# Mutating a minibinder against a Listeria Ig domain protein

The target was a bacterial Ig domain-containing protein from Listeria rocourtiae.

Target sequence: MDYSLVPDDADITSKAITGTVGKGVTGVRLAIDGVVKKTGKVNTDGTFSIATDDFITQGSTVEVIGYNSSSEVVRKKVKVSNNAEPLVLGTNDALAEQMETTTLTKLGGNYIIGTAPKGTETITIYENGVAVRTMSISAMTTNLDGSFAFKAYVTSSATSVQALAKNSDKLMTSDLSTPFIK

Starting minibinder: GIDVKKLSYEELKKIVAYIDKNKKEIKSMSKKEREEYENLLYALMNELFARGEDDESIPEIMDFFFEQ

Folding the sequences together gives this model.
């Protein structure tokens, strides 16, 4: 029996995993990080297609499993490149803002002002290298160029503050901002 | 939810005062309920900031929730 399985290369935004199988392969399934997520269709010409339902994320191990009836007969890794659409979120330099208190009293220094790049959905605040709070872009003001102005709470005890912009729907993150040292 | 962009300055300040008055009870709520108030505080703070009506009381309220 011909149990061949040749998946096509894919990328992180692919909506389907496709490829070809030998005649001994009657079914195909998609596994992400070792967990079966989807069952696909094997066409009479030996081609197959499996909807991804956006289960593929950066760093995922993506596999196609070929079956003869209920028996696994072949399994192959899919080469998934991260050459999808570039992140629309630029480097987030928002916490390099010059507008902050110059006093380090316990009543001062409990906020930071910054800008988030166009396409942001959330900002995560890092204090001393640790992610501590996330703020939704819905709370921010949109600038004319599509970027966002924000004011964010930081604890008065934090000595180093950074922010990271994300767009979870597009699985994009910015770089961390340059640290603001209080 | 509340659309803070449609509220007057006085209405915004009343909501801030309500949260400040009840902050101990809010802190004892479930994580989900606290997050709703935290999100509202961020919205209030950013709207006042955008209007040029800086309000240091909101960061102080958030200190109460997060200084542990």
């Amino acid at each position: 029996m011909d149990y061949s399985l040749v998946p096509d290369d894919a990328d992180i935004t692919s909506k389907a995993i496709t490829g070809t199988v030998g005649k001994g392969v009657t079914g195909v399934r998609l596994a992400i990080d070792g967990v079966v997520k989807k069952t696909g269709k094997v066409n009479t010409d030996g081609t197959f297609s499996i909807a991804t339902d956006d289960f593929i994320t950066q760093g995922s191990t993506v596999e196609v499993i070929g079956y003869n009836s209920s028996s696994e007969v072949v399994r192959k890794k899919v080469k998934v490149s991260n050459n999808a659409e570039p992140l629309v979120l630029g480097t987030n330099d928002a916490l390099a803002e010059q507008m902050e208190t110059t006093t380090l009293t316990k009543l001062g220094g409990n906020y930071i002002i910054g800008t988030a790049p166009k396409g942001t959905e959330t900002i995560t605040i890092y204090e001393n290298g640790v992610a501590v709070r996330t703020m939704s872009i819905s709370a921010m003001t949109t600038n004319l160029d599509g970027s966002f102005a924000f004011k964010a709470y930081v604890t008065s005890s934090a000595t180093s503050v950074q922010a990271l912009a994300k767009n979870s729907d597009k699985l994009m993150t910015s770089d961390l901002s340059t640290p603001f040292i209080k | 939810g509340i659309d803070v962009k449609k509220l007057s300055y006085e209405e915004l300040k009343k909501i801030v005062a309500y949260i400040d008055k009840n902050k101990k009870e809010i802190k004892s709520m479930s994580k989900k309920e606290r997050e709703e108030y935290e999100n509202l505080l961020y919205a209030l703070m950013n709207e006042l900031f955008a209007r040029g009506e800086d309000d240091e009381s909101i960061p102080e309220i958030m200190d109460f929730f997060f200084e542990q």

All structures and binding effects described here were computed, not measured.

## A50Y and F66L

This pair of mutations was computed to be unfavorable. In the starting binder, Ala50 on helix 2 rested against the target's Thr141, and Phe66 on helix 3 lay against its Arg133 and Tyr153. The variant could not be placed reliably on the target, so either the bulkier tyrosine or the lost phenyl ring could have been responsible.

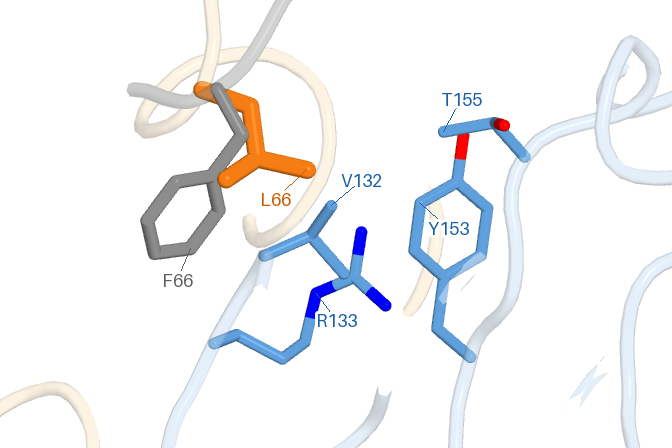
F66L near target Arg133 and Tyr153, with the old side chain in gray, the new one in orange and target residues in blue. In every panel, a dashed line is a polar contact in that particular model; the text goes by what most predictions agree on, which may be fewer bonds.

## N46E and F66H

Combining N46E with F66H was predicted to diminish binding. The binder's Asn46, on helix 2, had touched target Ala139 and Lys151 and hydrogen-bonded to the Lys151 backbone. Glutamate cannot donate a hydrogen bond as asparagine can, and histidine is more polar than phenylalanine. Either might explain why no convincing complex emerged.

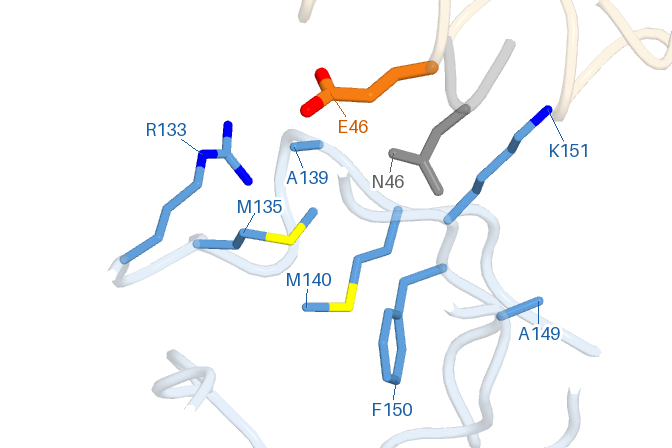
N46E with target Ala139, Met140 and Lys151.

## N39Q

N39Q was superior by the score and became the current lead. Asn39 on binder helix 2 had made no lasting contact. Glutamine hydrogen-bonded to the backbone of target Thr134 and Ser136 and leaned on Met135, although binder Ala50 lost touch with Thr141. The extra methylene probably brought the amide within reach of this target strand.

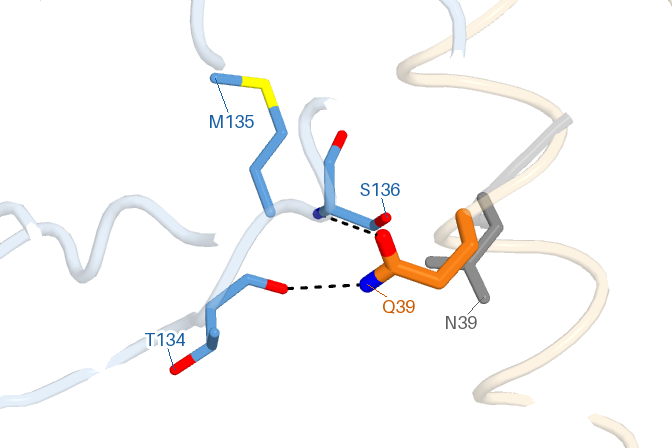
N39Q beside target Thr134, Met135 and Ser136.

## Y42M and F66M

Together, Y42M and F66M were computed to be strongly unfavorable. Tyr42 on binder helix 2 had covered target Met135 and Ala152, while Phe66 met Arg133 and Tyr153. Swapping both rings for flexible chains left no dependable binding pose, suggesting that at least one site needed a broad, rigid side chain.

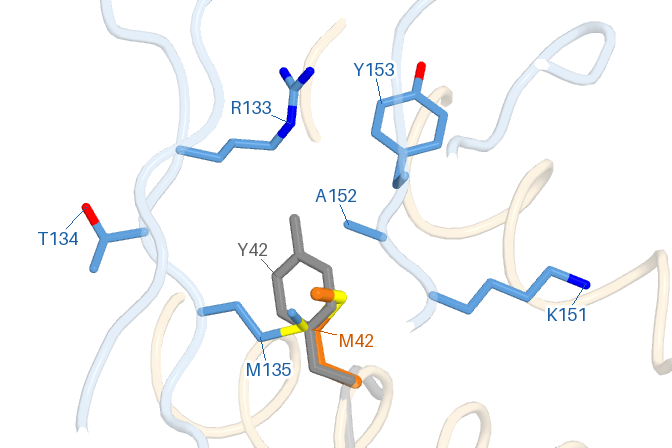
Y42M laid onto the earlier design's pose, near target Met135 and Ala152.

## N46S

On its own, N46S was predicted to diminish binding sharply. In the current lead, Asn46 nestled against target Met140 and Lys151 and kept its bond to the Lys151 backbone. With serine, the binder's placement became uncertain. Serine can form hydrogen bonds too, but may have been too short to make this one.

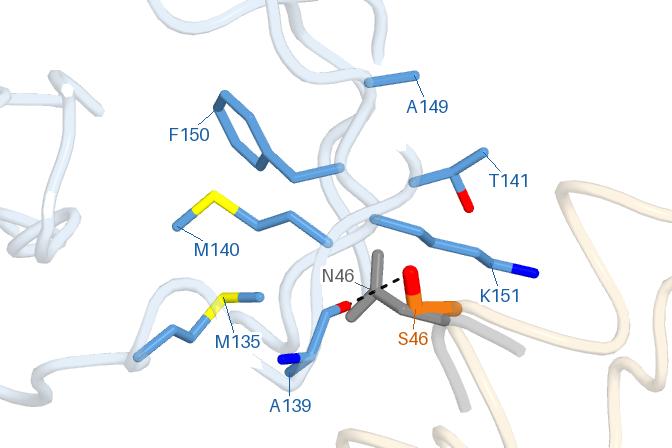
N46S among target Met140, Phe150 and Lys151.

## K5L and F66L

The variant carrying K5L and F66L was far inferior by the score. Lys5, in a binder loop, had hydrogen-bonded to target Thr141 and the Ala139 backbone while lying along Ala139 and Met140. Leucine's side chain cannot make such bonds, but Phe66 also lost its ring beside Arg133 and Tyr153. With no trustworthy pose, the effects could not be separated.

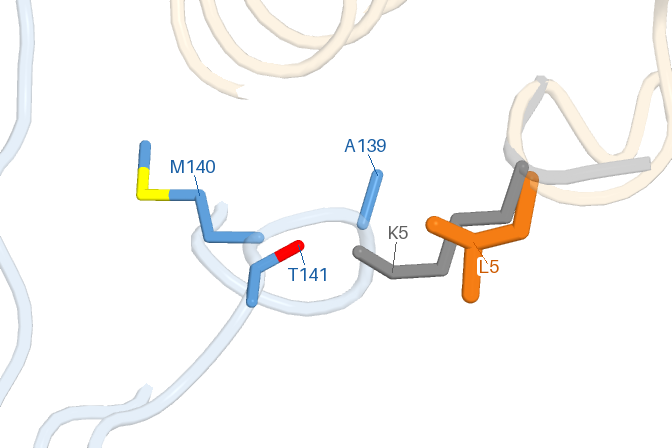
K5L laid onto the earlier design's pose, beside target Ala139, Met140 and Thr141.

## P59Q and F66Y

P59Q with F66Y was predicted to boost binding, and both were carried forward. On binder helix 3, Pro59 had touched target Asn110, whereas Gln59 only grazed Asn110, Tyr111, Lys151 and Tyr153. Tyr66 preserved the ring contacts with Arg133 and Tyr153.

Elsewhere in the binder, Asp55 replaced Asp54 in a salt bridge to target Lys151, Glu67 gained contacts with Tyr153 and Thr155, and Asn46 stopped packing against Lys151. Removing proline may have let helix 3 settle differently, but neither mutation was tested alone.

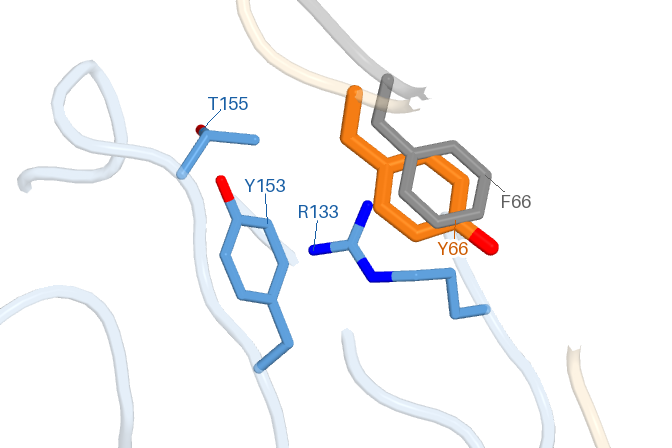
F66Y near target Arg133, Tyr153 and Thr155, with the old binder laid onto the new pose.

## E47Q and F49L

These two mutations on helix 2 were computed to be unfavorable. The binder's Glu47 had only brushed target Ala139, and Gln47 found no steady partner. Phe49 had spanned Ile113, Phe150 and Lys151, of which leucine reached only Lys151. Binder Lys5 also lost its bond to the Ala139 backbone. The thinner hydrophobic contact at position 49 looked the likelier cause.

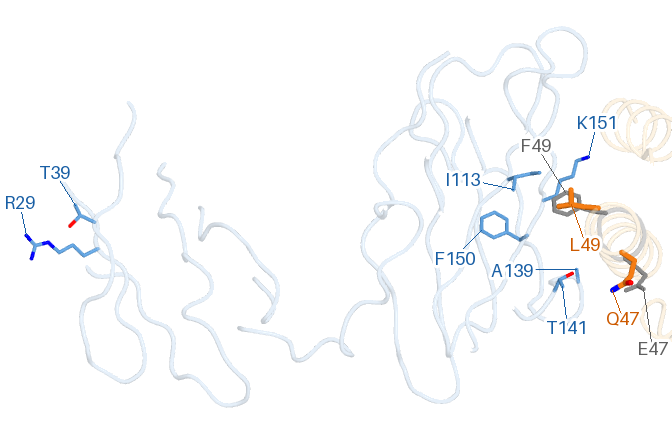
F49L and E47Q with target Ile113, Ala139, Phe150 and Lys151.

## Y42F

Y42F left predicted binding essentially unchanged and was not kept. The binder's ring still sat on target Met135 and Ala152, trading a contact with Tyr153 for one with Met140. The tyrosine hydroxyl appeared dispensable.

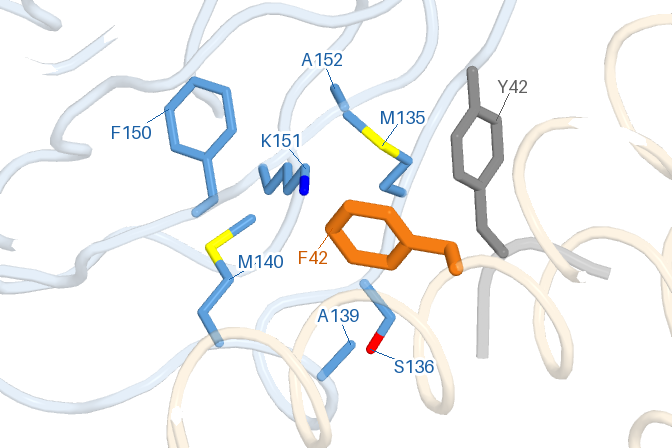
Y42F with target Met135, Met140 and Ala152.

## N46F

By the score, N46F was far inferior to the current lead. Binder Asn46 had touched target Met140 and bonded to the Lys151 backbone. A phenyl ring cannot replace that bond and needs more room, which may be why the variant had no credible pose.

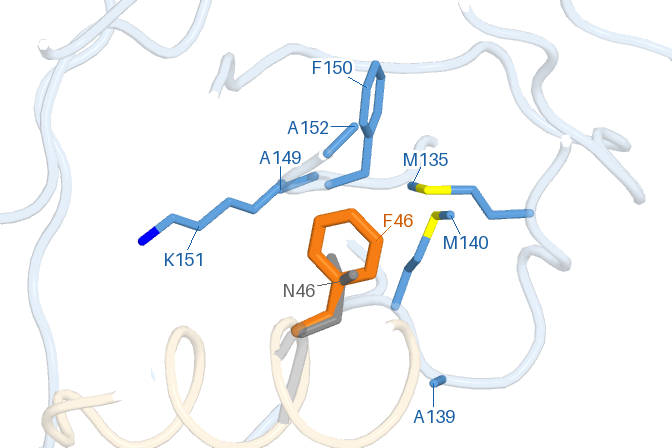
N46F laid onto the earlier design's pose, near target Met140 and Lys151.

## F49L

Tested alone, F49L was predicted to diminish binding. Leucine again kept target Lys151 but gave up Ile113 and Phe150. The binder shifted, gaining contacts with Ser136 and Ala139 while its Lys5 lost backbone bonds to Ala139 and Met140. F49L was thus a setback even without E47Q, probably because leucine covered too little of the hydrophobic patch.

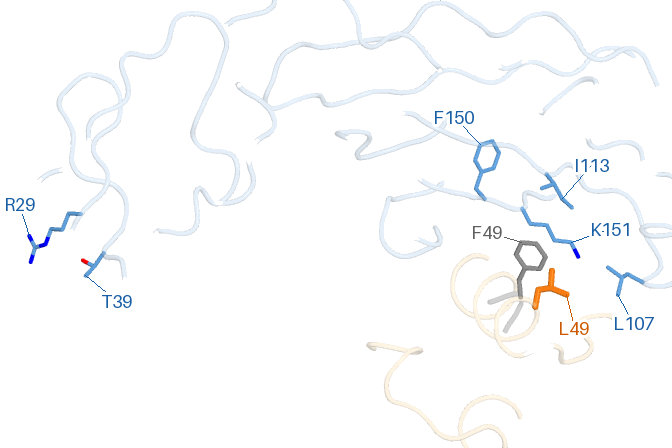
F49L near target Ile113, Phe150 and Lys151.

## F49W

F49W was computed to be favorable and joined the current lead. Tryptophan retained the binder's contacts with target Ile113, Phe150 and Lys151 and added Ala149. The order of leucine, then phenylalanine, then tryptophan suggested that this patch rewarded a larger aromatic surface.

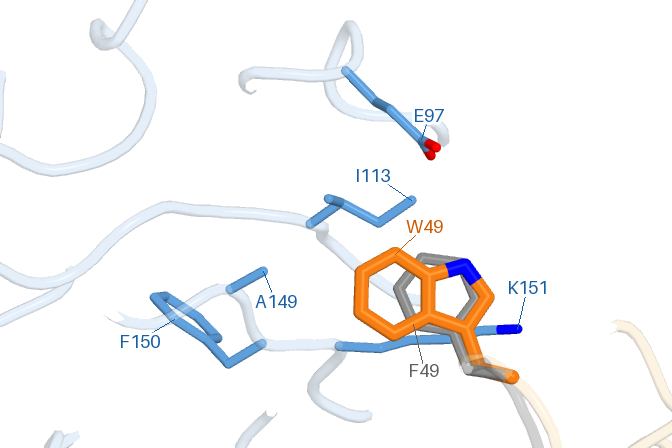
F49W with target Ile113, Ala149, Phe150 and Lys151, the old binder laid onto the new pose.

## N46L

A large drop in binding was predicted for N46L. The bond to the target's Lys151 backbone was now Asn46's only steady contact, yet leucine left the binder without a reliable pose. Since the two residues are similar in size, the missing amide seemed a better explanation than crowding.

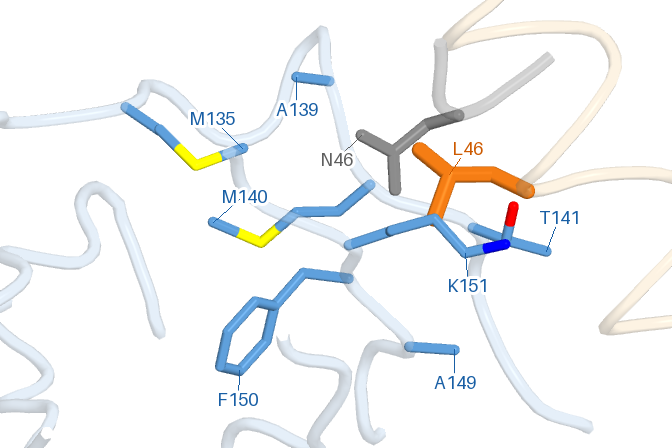
N46L among target Met140, Phe150 and Lys151.

## N46F and Y66A

Pairing N46F with Y66A was computed to be highly unfavorable. It removed both the amide that bonded to the target's Lys151 backbone and the ring that met Arg133 and Tyr153, and no clear pose remained. N46F had already fared very poorly alone, so this revealed little about Ala66.

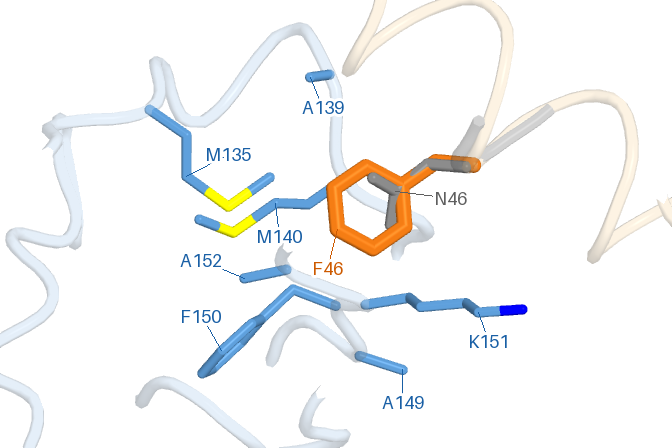
N46F laid onto the earlier design's pose, beside target Met140, Lys151 and Ala152.

## M45K

M45K came out far inferior by the score. Met45 on binder helix 2 had rested against target Lys151, and the variant could not be docked with confidence. Placing a positive charge next to that lysine plausibly turned a nonpolar contact into a repulsive one.

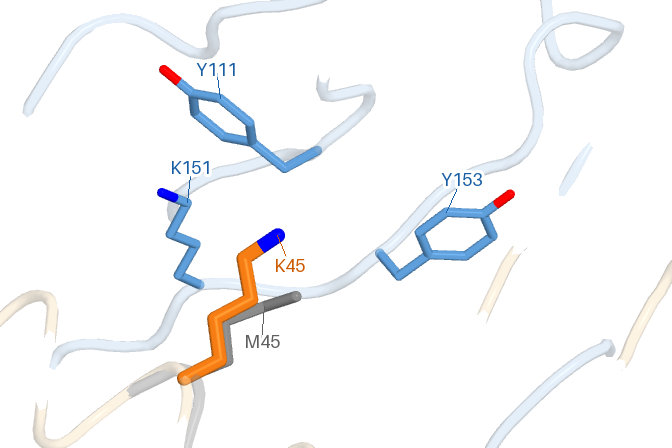
M45K laid onto the earlier design's pose, near target Tyr111, Lys151 and Tyr153.

## N46W

N46W was predicted to diminish binding severely. Exchanging the binder's Asn46, bonded to the target's Lys151 backbone, for tryptophan left the pose unresolved. Indole can donate a hydrogen bond, but probably not with the geometry of a compact amide.

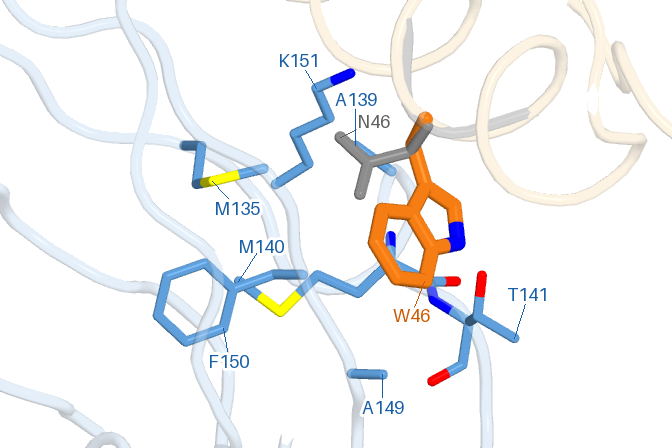
N46W laid onto the earlier design's pose, near target Ala139, Met140 and Lys151.

## Y42F and A43L

The combination of Y42F and A43L was superior by the score, and both were kept. Phe42 held the tyrosine's contacts with target Met135 and Ala152 and added Ile137 and Met140. Next door on helix 2, Ala43 had scarcely reached Ala139, while Leu43 settled against Met140. Binder Gln39 lost its bond to Thr134 but packed closer to Ser136.

The pair apparently extended a hydrophobic cluster around Met140. Y42F had been neutral in an earlier lead, hinting that leucine mattered, though A43L was never tested alone.

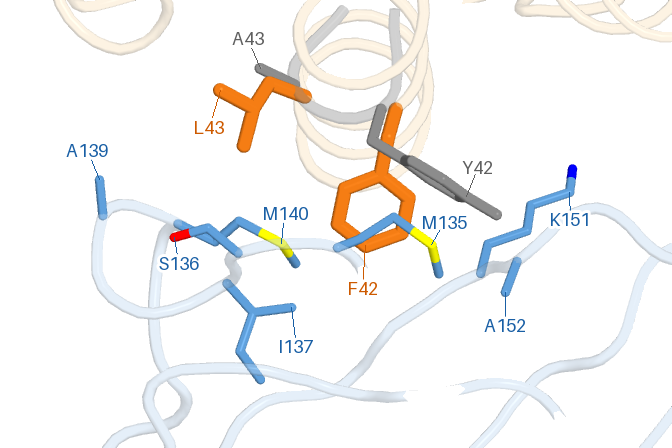
Y42F and A43L with target Met135, Ile137, Met140 and Ala152.

## The final design

The best design overall carried N39Q, Y42F, A43L, F49W, P59Q and F66Y. It was far superior to the start by the score, and its interface was predicted with confidence.

Final sequence: GIDVKKLSYEELKKIVAYIDKNKKEIKSMSKKEREEYEQLLFLLMNELWARGEDDESIQEIMDFFYEQ

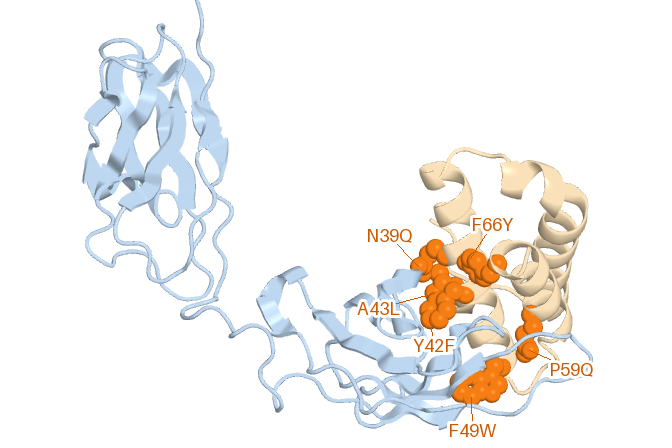
The final complex, with the target in pale blue, the binder in pale orange and the changed side chains as orange spheres.

## What this target wants from a binder

The predictions favored a helix 2 that combined hydrophobic coverage with well-placed amides. Binder position 46 was the least tolerant of those tested, with only asparagine supporting a confident complex, probably through its bond to the target's Lys151 backbone. Glutamine at 39 reached the backbone of Ser136. Tryptophan at 49 covered Ile113, Ala149, Phe150 and Lys151, while an aromatic ring at 42 and leucine at 43 together covered the patch around Met135 and Met140. Methionine at 45 lay against Lys151 and Ala152.

On helix 3, the predictions favored phenylalanine or tyrosine at 66, against target Arg133 and Tyr153, although that position was only changed alongside others. Binder Gln59 rested on Tyr111, and Met62 and Asp63 on Tyr153, with Asp63 also hydrogen-bonding to it. From the binder's loops, Asp55 paired with Lys151 and Lys5 bonded to the Ala139 backbone.

The changes to avoid, by these predictions, were replacing Asn46, shrinking the ring at 49 and putting a positive charge at 45, next to the target's Lys151.